The binder covers a mixed surface on the transcriptional regulator MraZ: a patch of leucines and phenylalanines, largely from helices, bordered by charged and polar side chains. It is a 93-residue minibinder that starts out meeting this surface mainly through its first two helices.

Target sequence: MFMGEYQHTIDAKGRMIVPAKFREGLGEQFVLTRGLDQCLFGYPMHEWKQIEEKLKALPLTKKDARAFTRFFFSGATECELDKQGRVNIASSLLNYAKLEKECVVIGVSNRIELWSKVIWEQYTEEQEDSFAEIAENMIGFDI

Starting binder sequence: GEAERLARGRAILQEFQFAVNFFKIEGDEGILRRYLRRAARHYADDPARSGEFEALLARVKVGDLEENTRVAEDFLRASYEALADLREEERRQ

Backbone model:
Amino acid sequence: MFMGEYQHTIDAKGRMIVPAKFREGLGEQFVLTRGLDQCLFGYPMHEWKQIEEKLKALPLTKKDARAFTRFFFSGATECELDKQGRVNIASSLLNYAKLEKECVVIGVSNRIELWSKVIWEQYTEEQEDSFAEIAENMIGFDI
Amino acid sequence: GEAERLARGRAILQEFQFAVNFFKIEGDEGILRRYLRRAARHYADDPARSGEFEALLARVKVGDLEENTRVAEDFLRASYEALADLREEERRQ
């Protein structure tokens, strides 16, 4: 179970320290791939195996399912933690998520997410505005 | 204008398609809530359409995969209908 929010940096070689709290759950080998909203999703190998099974079950007769499968699976990269707890992030994933220096790593139950700090702050602002508007509407309905 | 609204509507539909497929492989209803909120905001100028997405959001329940799957399918249907309405309006112009 992954939870919490941590700030780290990517060094000049494209390596990032994985939060110590997440290392045991990830294991020494795990998968990074393209996530929603220009972030990366990270899965321990046992979670990735379950994801692979569900990908096979998508209705590939549908165009959107095929496009999603190509997007998600072709971006997947097996990663290793080094002895200092760092992961080397493939350049294609760095480019997709716009990961340059400051990163936010969050735990989301069975996965981690790697975000550019700039994009994470924009996402957080968007969520706060949307939540305030939705909460206001829900209060009206609850009465 | 309308041409810009249609182009944005197409791009947003593609995002929702990916989000629903992510939900189908992960079962994370947080993804579904996030994109339903985004849809409601995107269509804020159309209260009936925005209200439809808000009603779908209210149906999302933690741990209820069966209901959340139905919500995801209804989400796609509503999104296709919203785009179809925009295309019909453009055709009339």

Every complex described here is a computed model, and every binding outcome is a prediction rather than a measurement.

## Mutant 1: R38M

Arg38, on the binder's second helix, forms a salt bridge with target Asp37. With R38M, the modelled interaction gets weaker. Methionine finds no lasting partner, and binder Tyr35 stops resting against target Leu36. Losing the charge pair is the likely cause.

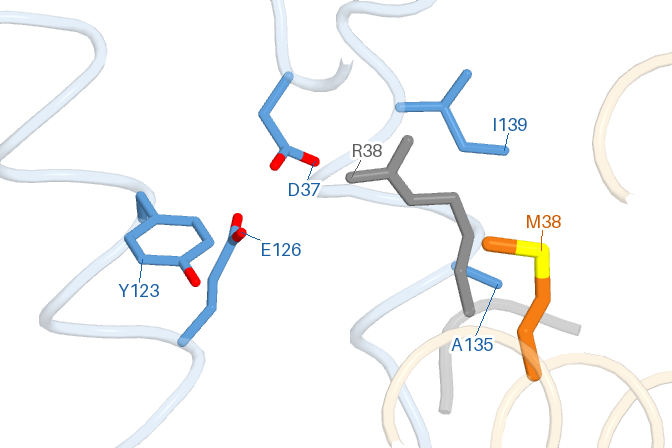
R38M near target Asp37 and Tyr123, with the old side chain in gray, the new one in orange and target residues in blue. The close-ups each come from a single predicted structure, whose polar contacts are dashed; the text counts only contacts that most of the models share.

## Mutant 2: D28P

D28P replaces a binder loop aspartate that pairs with target Arg111. The modelled interaction becomes much weaker, and the binder cannot be placed reliably. Proline removes the charge and restricts the backbone, either of which could be responsible.

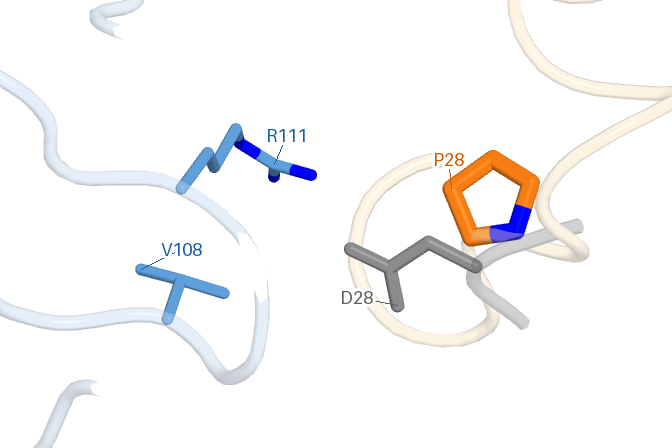
D28P laid onto the earlier design's pose, beside target Val108 and Arg111.

## Mutant 3: F22H

On the binder's first helix, Phe22 sits among target Leu36, Phe41, Phe68 and Phe72. F22H strengthens the modelled interaction, and this mutant becomes the best design so far. Histidine keeps those neighbours and adds a hydrogen bond to target Tyr43, while binder Glu26 gains one to target Asn110. The site seems to suit a ring that can both fill it and engage its polar edge.

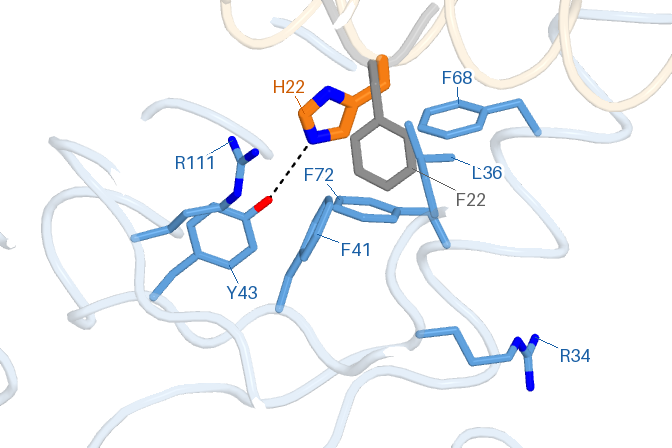
F22H among target Leu36, Phe41, Tyr43, Phe68 and Phe72.

## Mutant 4: N21K

Binder Asn21 hydrogen-bonds to target Asp64 and lies against Ala65 and Phe68. After N21K, the modelled interaction is far weaker, with no trustworthy binding arrangement. Although lysine could in principle pair with Asp64, its charge may be poorly accommodated beside the nonpolar residues.

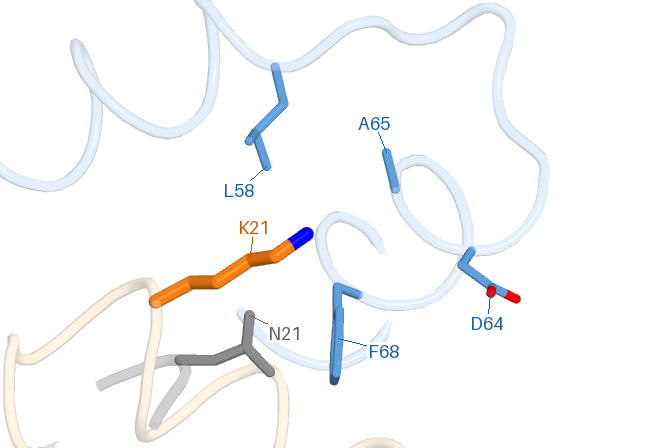
N21K with target Leu58, Asp64, Ala65 and Phe68.

## Mutant 5: A19H/R37N/R38H

Binder Ala19 grazes target Leu36, Arg37 lies against target Ser130 and Ile134, and Arg38 pairs with target Asp37. Replacing all three greatly weakens the modelled interaction and leaves the binder's position uncertain. Loss of the Arg38 salt bridge may contribute, as with R38M, but the three effects cannot be separated.

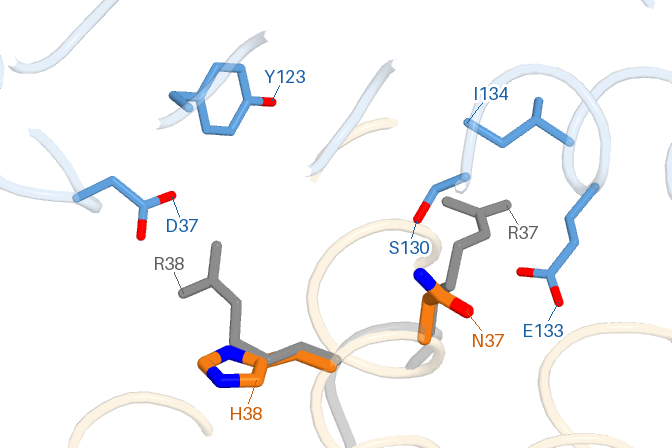
R37N and R38H laid onto the earlier design's pose, near target Asp37, Ser130 and Ile134.

## Mutant 6: N21Y

N21Y puts tyrosine where the binder's asparagine meets target Asp64, Ala65 and Phe68. The modelled interaction gets stronger, so N21Y joins F22H in the best design so far. Tyrosine preserves those contacts, including the hydrogen bond, and reaches target Pro59. Binder Tyr80 now bonds to Asp64 as well. Unlike lysine, tyrosine offers a broad ring with an uncharged polar tip, which probably suits this partly nonpolar site.

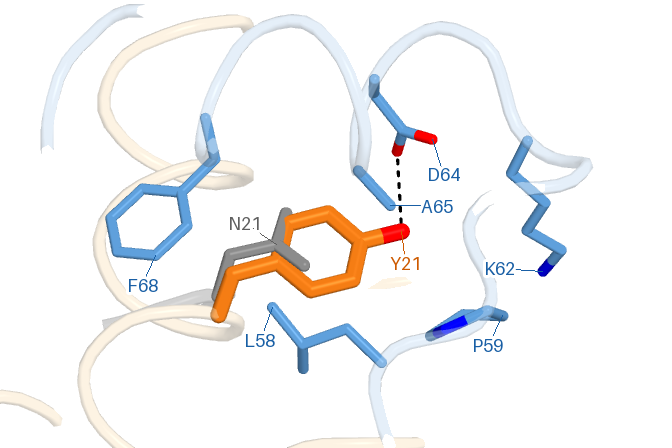
N21Y beside target Pro59, Asp64, Ala65 and Phe68.

## Mutant 7: F18N

Phe18, on the binder's first helix, nestles against target Ala67, Phe68 and Phe71. F18N makes the modelled interaction much weaker. Asparagine touches only Phe68, suggesting that a small polar group cannot cover this hydrophobic patch.

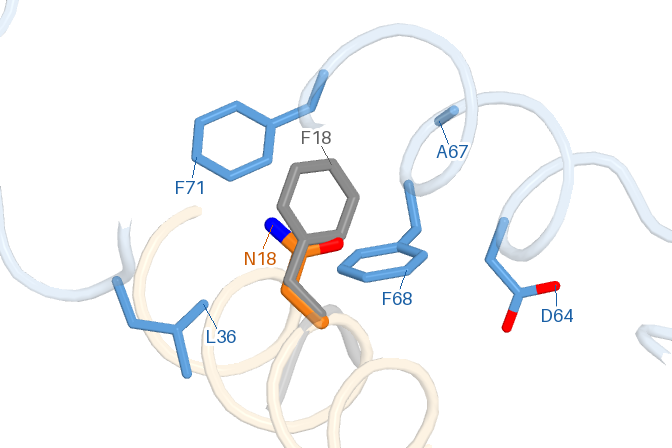
F18N facing target Ala67, Phe68 and Phe71.

## Mutant 8: F18I

F18I exchanges the same binder ring, with its contacts to target Ala67, Phe68 and Phe71, for a branched hydrocarbon. Again the modelled interaction weakens sharply. Isoleucine reaches both phenylalanines but misses Ala67, and binder Gln17 and Lys24 lose their packing. Shape appears to matter here as well as hydrophobicity.

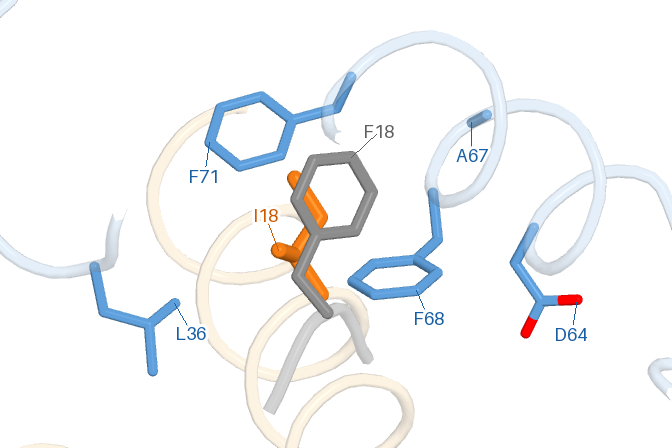
F18I facing target Ala67, Phe68 and Phe71.

## Mutant 9: F16L/K24L/E54R

Of these binder residues, only Lys24 consistently touches the target, at Leu58. The triple replacement yields a far weaker modelled interaction. Leu24 still meets Leu58, and the other two positions remain without steady partners, so the contacts do not explain the loss.

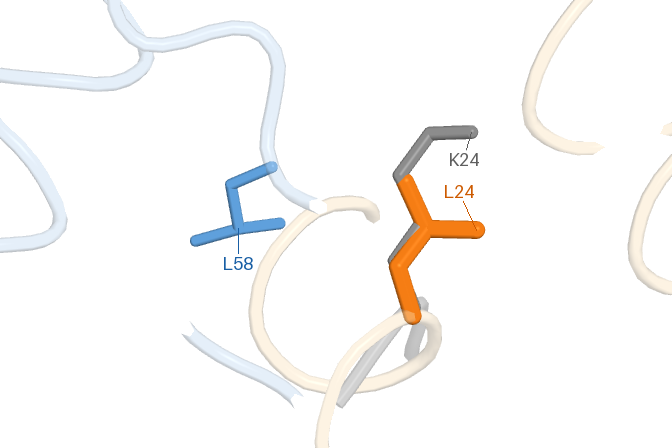
K24L next to target Leu58.

## Mutant 10: R87E

Arg87, on the binder's fourth helix, has no stable contact with the target. Reversing its charge with R87E leaves the modelled interaction about the same, and the mutant is not kept. Glutamate also finds no partner, which fits a tolerant position outside the interface.

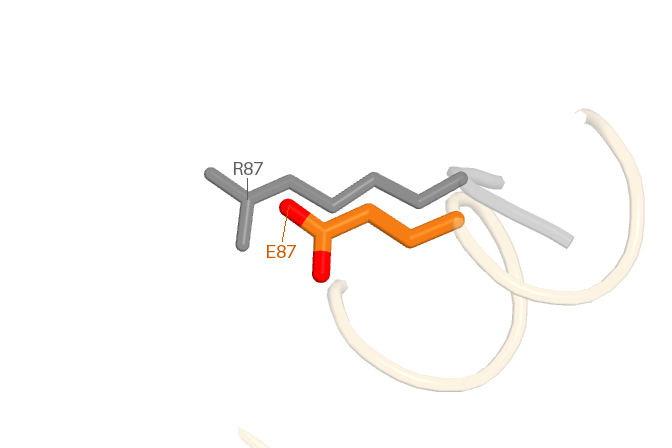
R87E, with no target residue near enough to draw.

## Mutant 11: Q17R

Binder Gln17 rests against target Asp64. With Q17R, the modelled interaction gets much weaker. Arginine forms a salt bridge to Asp64, but binder Tyr21 loses its hydrogen bond to that residue, and binder Glu26 loses its bond to target Asn110. The new charge pair may disturb a more useful arrangement.

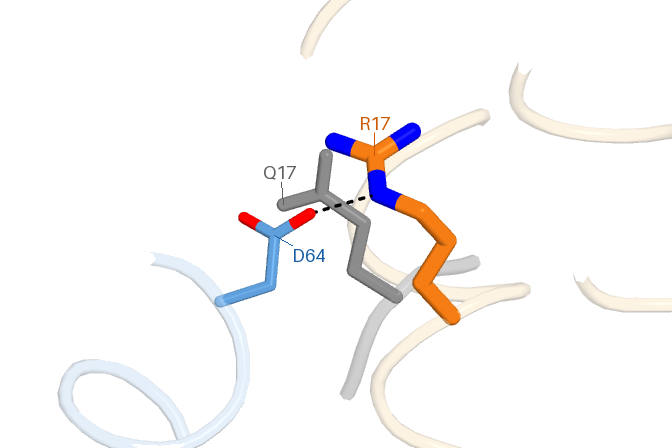
Q17R next to target Asp64.

## Mutant 12: F16L/K24L/Y80W

In the binder, Phe16 has no steady target partner, Lys24 touches target Leu58, and Tyr80 both packs against and hydrogen-bonds to target Asp64. This combination weakens the modelled interaction greatly. Trp80 keeps the packing without the bond, and Leu24 loses steady contact. The mutant shares F16L/K24L with mutant 9, so that pair may be involved, perhaps through an effect of Phe16 on the binder's own fold.

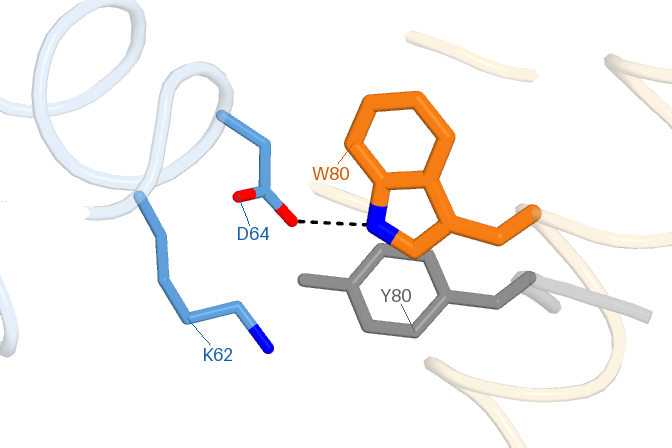
Y80W near target Lys62 and Asp64.

## Mutant 13: S79T

S79T adds a methyl group to a serine on the binder's fourth helix that makes no regular target contact. The modelled interaction is essentially unchanged, and the best design so far stands. Threonine likewise stays off the target. Hydrogen bonds from binder Glu26 to target Asn110 and from binder Tyr35 to the backbone of target Asp37 disappear, suggesting that neither is critical.

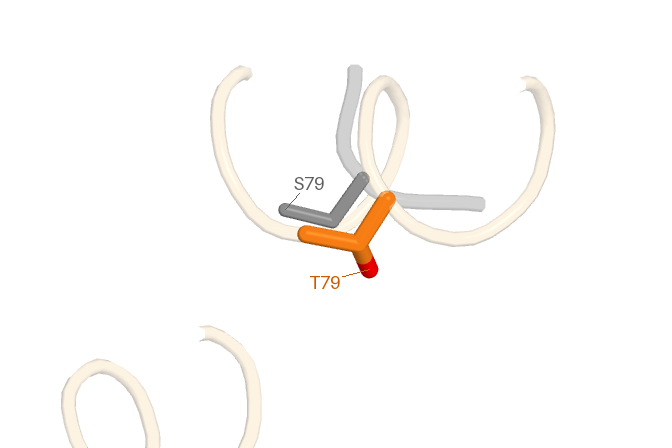
S79T, with no target residue within drawing range.

## Mutant 14: F18M/D28H/Y80K

Binder Phe18 covers target Ala67, Phe68 and Phe71, Asp28 pairs with target Arg111, and Tyr80 bonds to target Asp64. With all three replaced, the modelled interaction is weaker. Met18 retains the ring's partners, but His28 loses the salt bridge and only brushes target Ser109 and Asn110. Lys80 pairs with Asp64 while approaching the like charge of target Lys62. Any of these replacements could contribute.

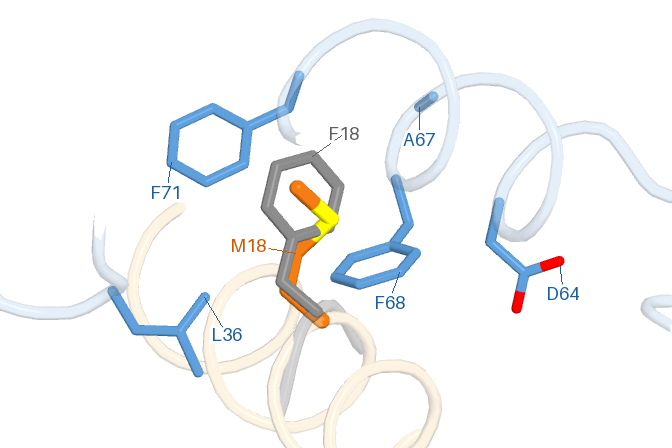
F18M facing target Ala67, Phe68 and Phe71.

## Mutant 15: F18D/E26T/Y35H

Besides Phe18 on the hydrophobic patch, this mutant replaces binder Glu26, which engages target Tyr43, Asn110 and Arg111, and binder Tyr35, which meets target Leu36 and Asp37. The modelled interaction weakens. Asp18 touches only target Phe68, Thr26 trades the polar network for contact with target Ile51, and His35 retains both partners. The losses at positions 18 and 26 are plausible causes, though the contacts leave unclear why the drop is smaller than with F18N alone.

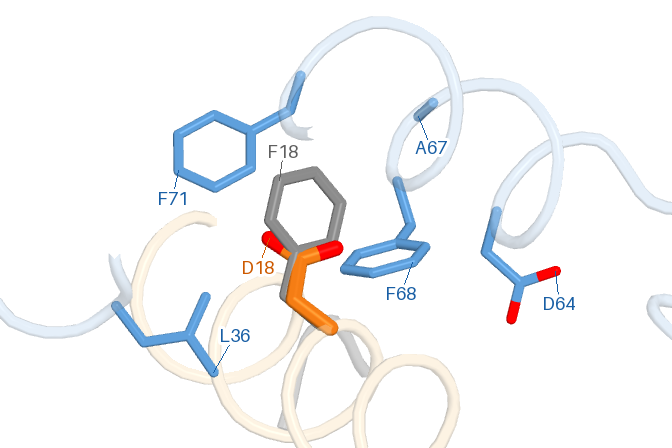
F18D facing target Ala67, Phe68 and Phe71.

## Mutant 16: K24L/S79T/R87E

Binder Lys24 lies against target Leu58, while Ser79 and Arg87 lack steady target contacts. Together the replacements make the modelled interaction stronger, and all three enter the best design so far. Leu24 meets Leu58, as binder Tyr21 now does, while Thr79 and Glu87 stay off the target.

Since S79T and R87E each change little alone, a better hydrophobic match at position 24 is a reasonable guess, but K24L is not tested singly and the gain belongs to the combination. The result also shifts suspicion in mutants 9 and 12 toward F16L.

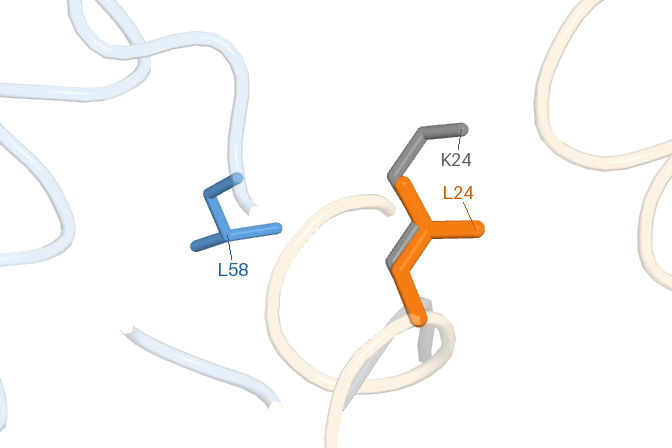
K24L beside target Leu58.

## Mutant 17: F18N/Y35H/Y80R

Here the binder residues replaced are Phe18 on the hydrophobic patch, Tyr35 at target Leu36 and Asp37, and Tyr80 at target Asp64. The result is a weaker modelled interaction. Asn18 touches target Phe68 and Phe71 but not Ala67, His35 keeps its partners, and Arg80 pairs with Asp64 close to the positive target Lys62. Binder Glu26 also loses its salt bridge to target Arg111. Reduced packing and less suitable charges may both play a part.

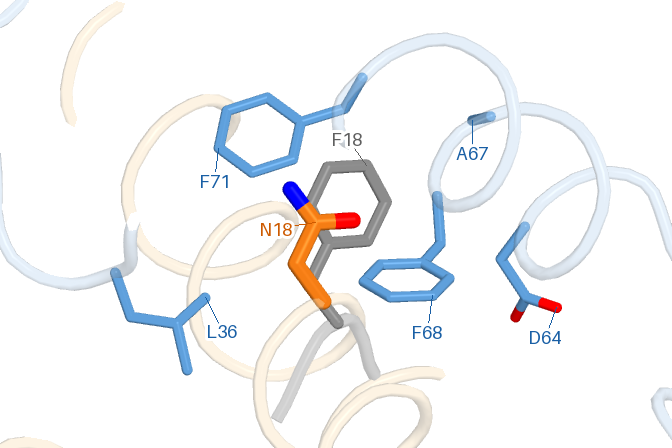
F18N near target Ala67, Phe68 and Phe71.

## The overall best design

Mutant 16, carrying N21Y/F22H/K24L/S79T/R87E relative to the start, is the overall best. Its modelled interaction is much stronger than the starting design's, and its interface is predicted with confidence.

Final binder sequence: GEAERLARGRAILQEFQFAVYHFLIEGDEGILRRYLRRAARHYADDPARSGEFEALLARVKVGDLEENTRVAEDFLRATYEALADLEEEERRQ

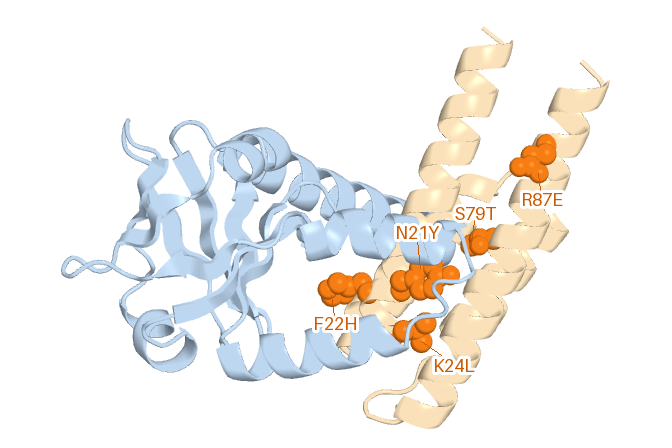
The whole final complex, with the target in pale blue, the binder in pale orange and side chains that differ from the start as orange spheres.

## What MraZ wants from a binder

The predictions favor a first helix that covers the hydrophobic patch around target Phe68, using binder positions 18, 21, 22 and 25. Phenylalanine is preferred at 18, where every mutant with an alternative fares worse. At 21 and 22, the preference is for rings that also hydrogen-bond: tyrosine toward target Asp64 and histidine toward target Tyr43. Binder Ile25 packs broadly but is never varied, and leucine at 24 is supported only in combination.

Around this core, the models favor keeping complementary charges, with binder Glu26 and Asp28 facing target Arg111, and binder Arg34 and Arg38 facing target Asp37. Of these, only Asp28 and Arg38 are tested singly. Binder Tyr35 and Tyr80 add hydrogen bonds to target Asp37 and Asp64, respectively, while positions 79 and 87 tolerate the replacements tried.

The predictions argue against proline at binder position 28 and, less certainly, against replacing Phe16. They also disfavor new positive charges around target Asp64: lysine or arginine at binder positions 17, 21 or 80 appears only in mutants with weaker predicted binding, even when a salt bridge forms, although position 80 is never changed alone.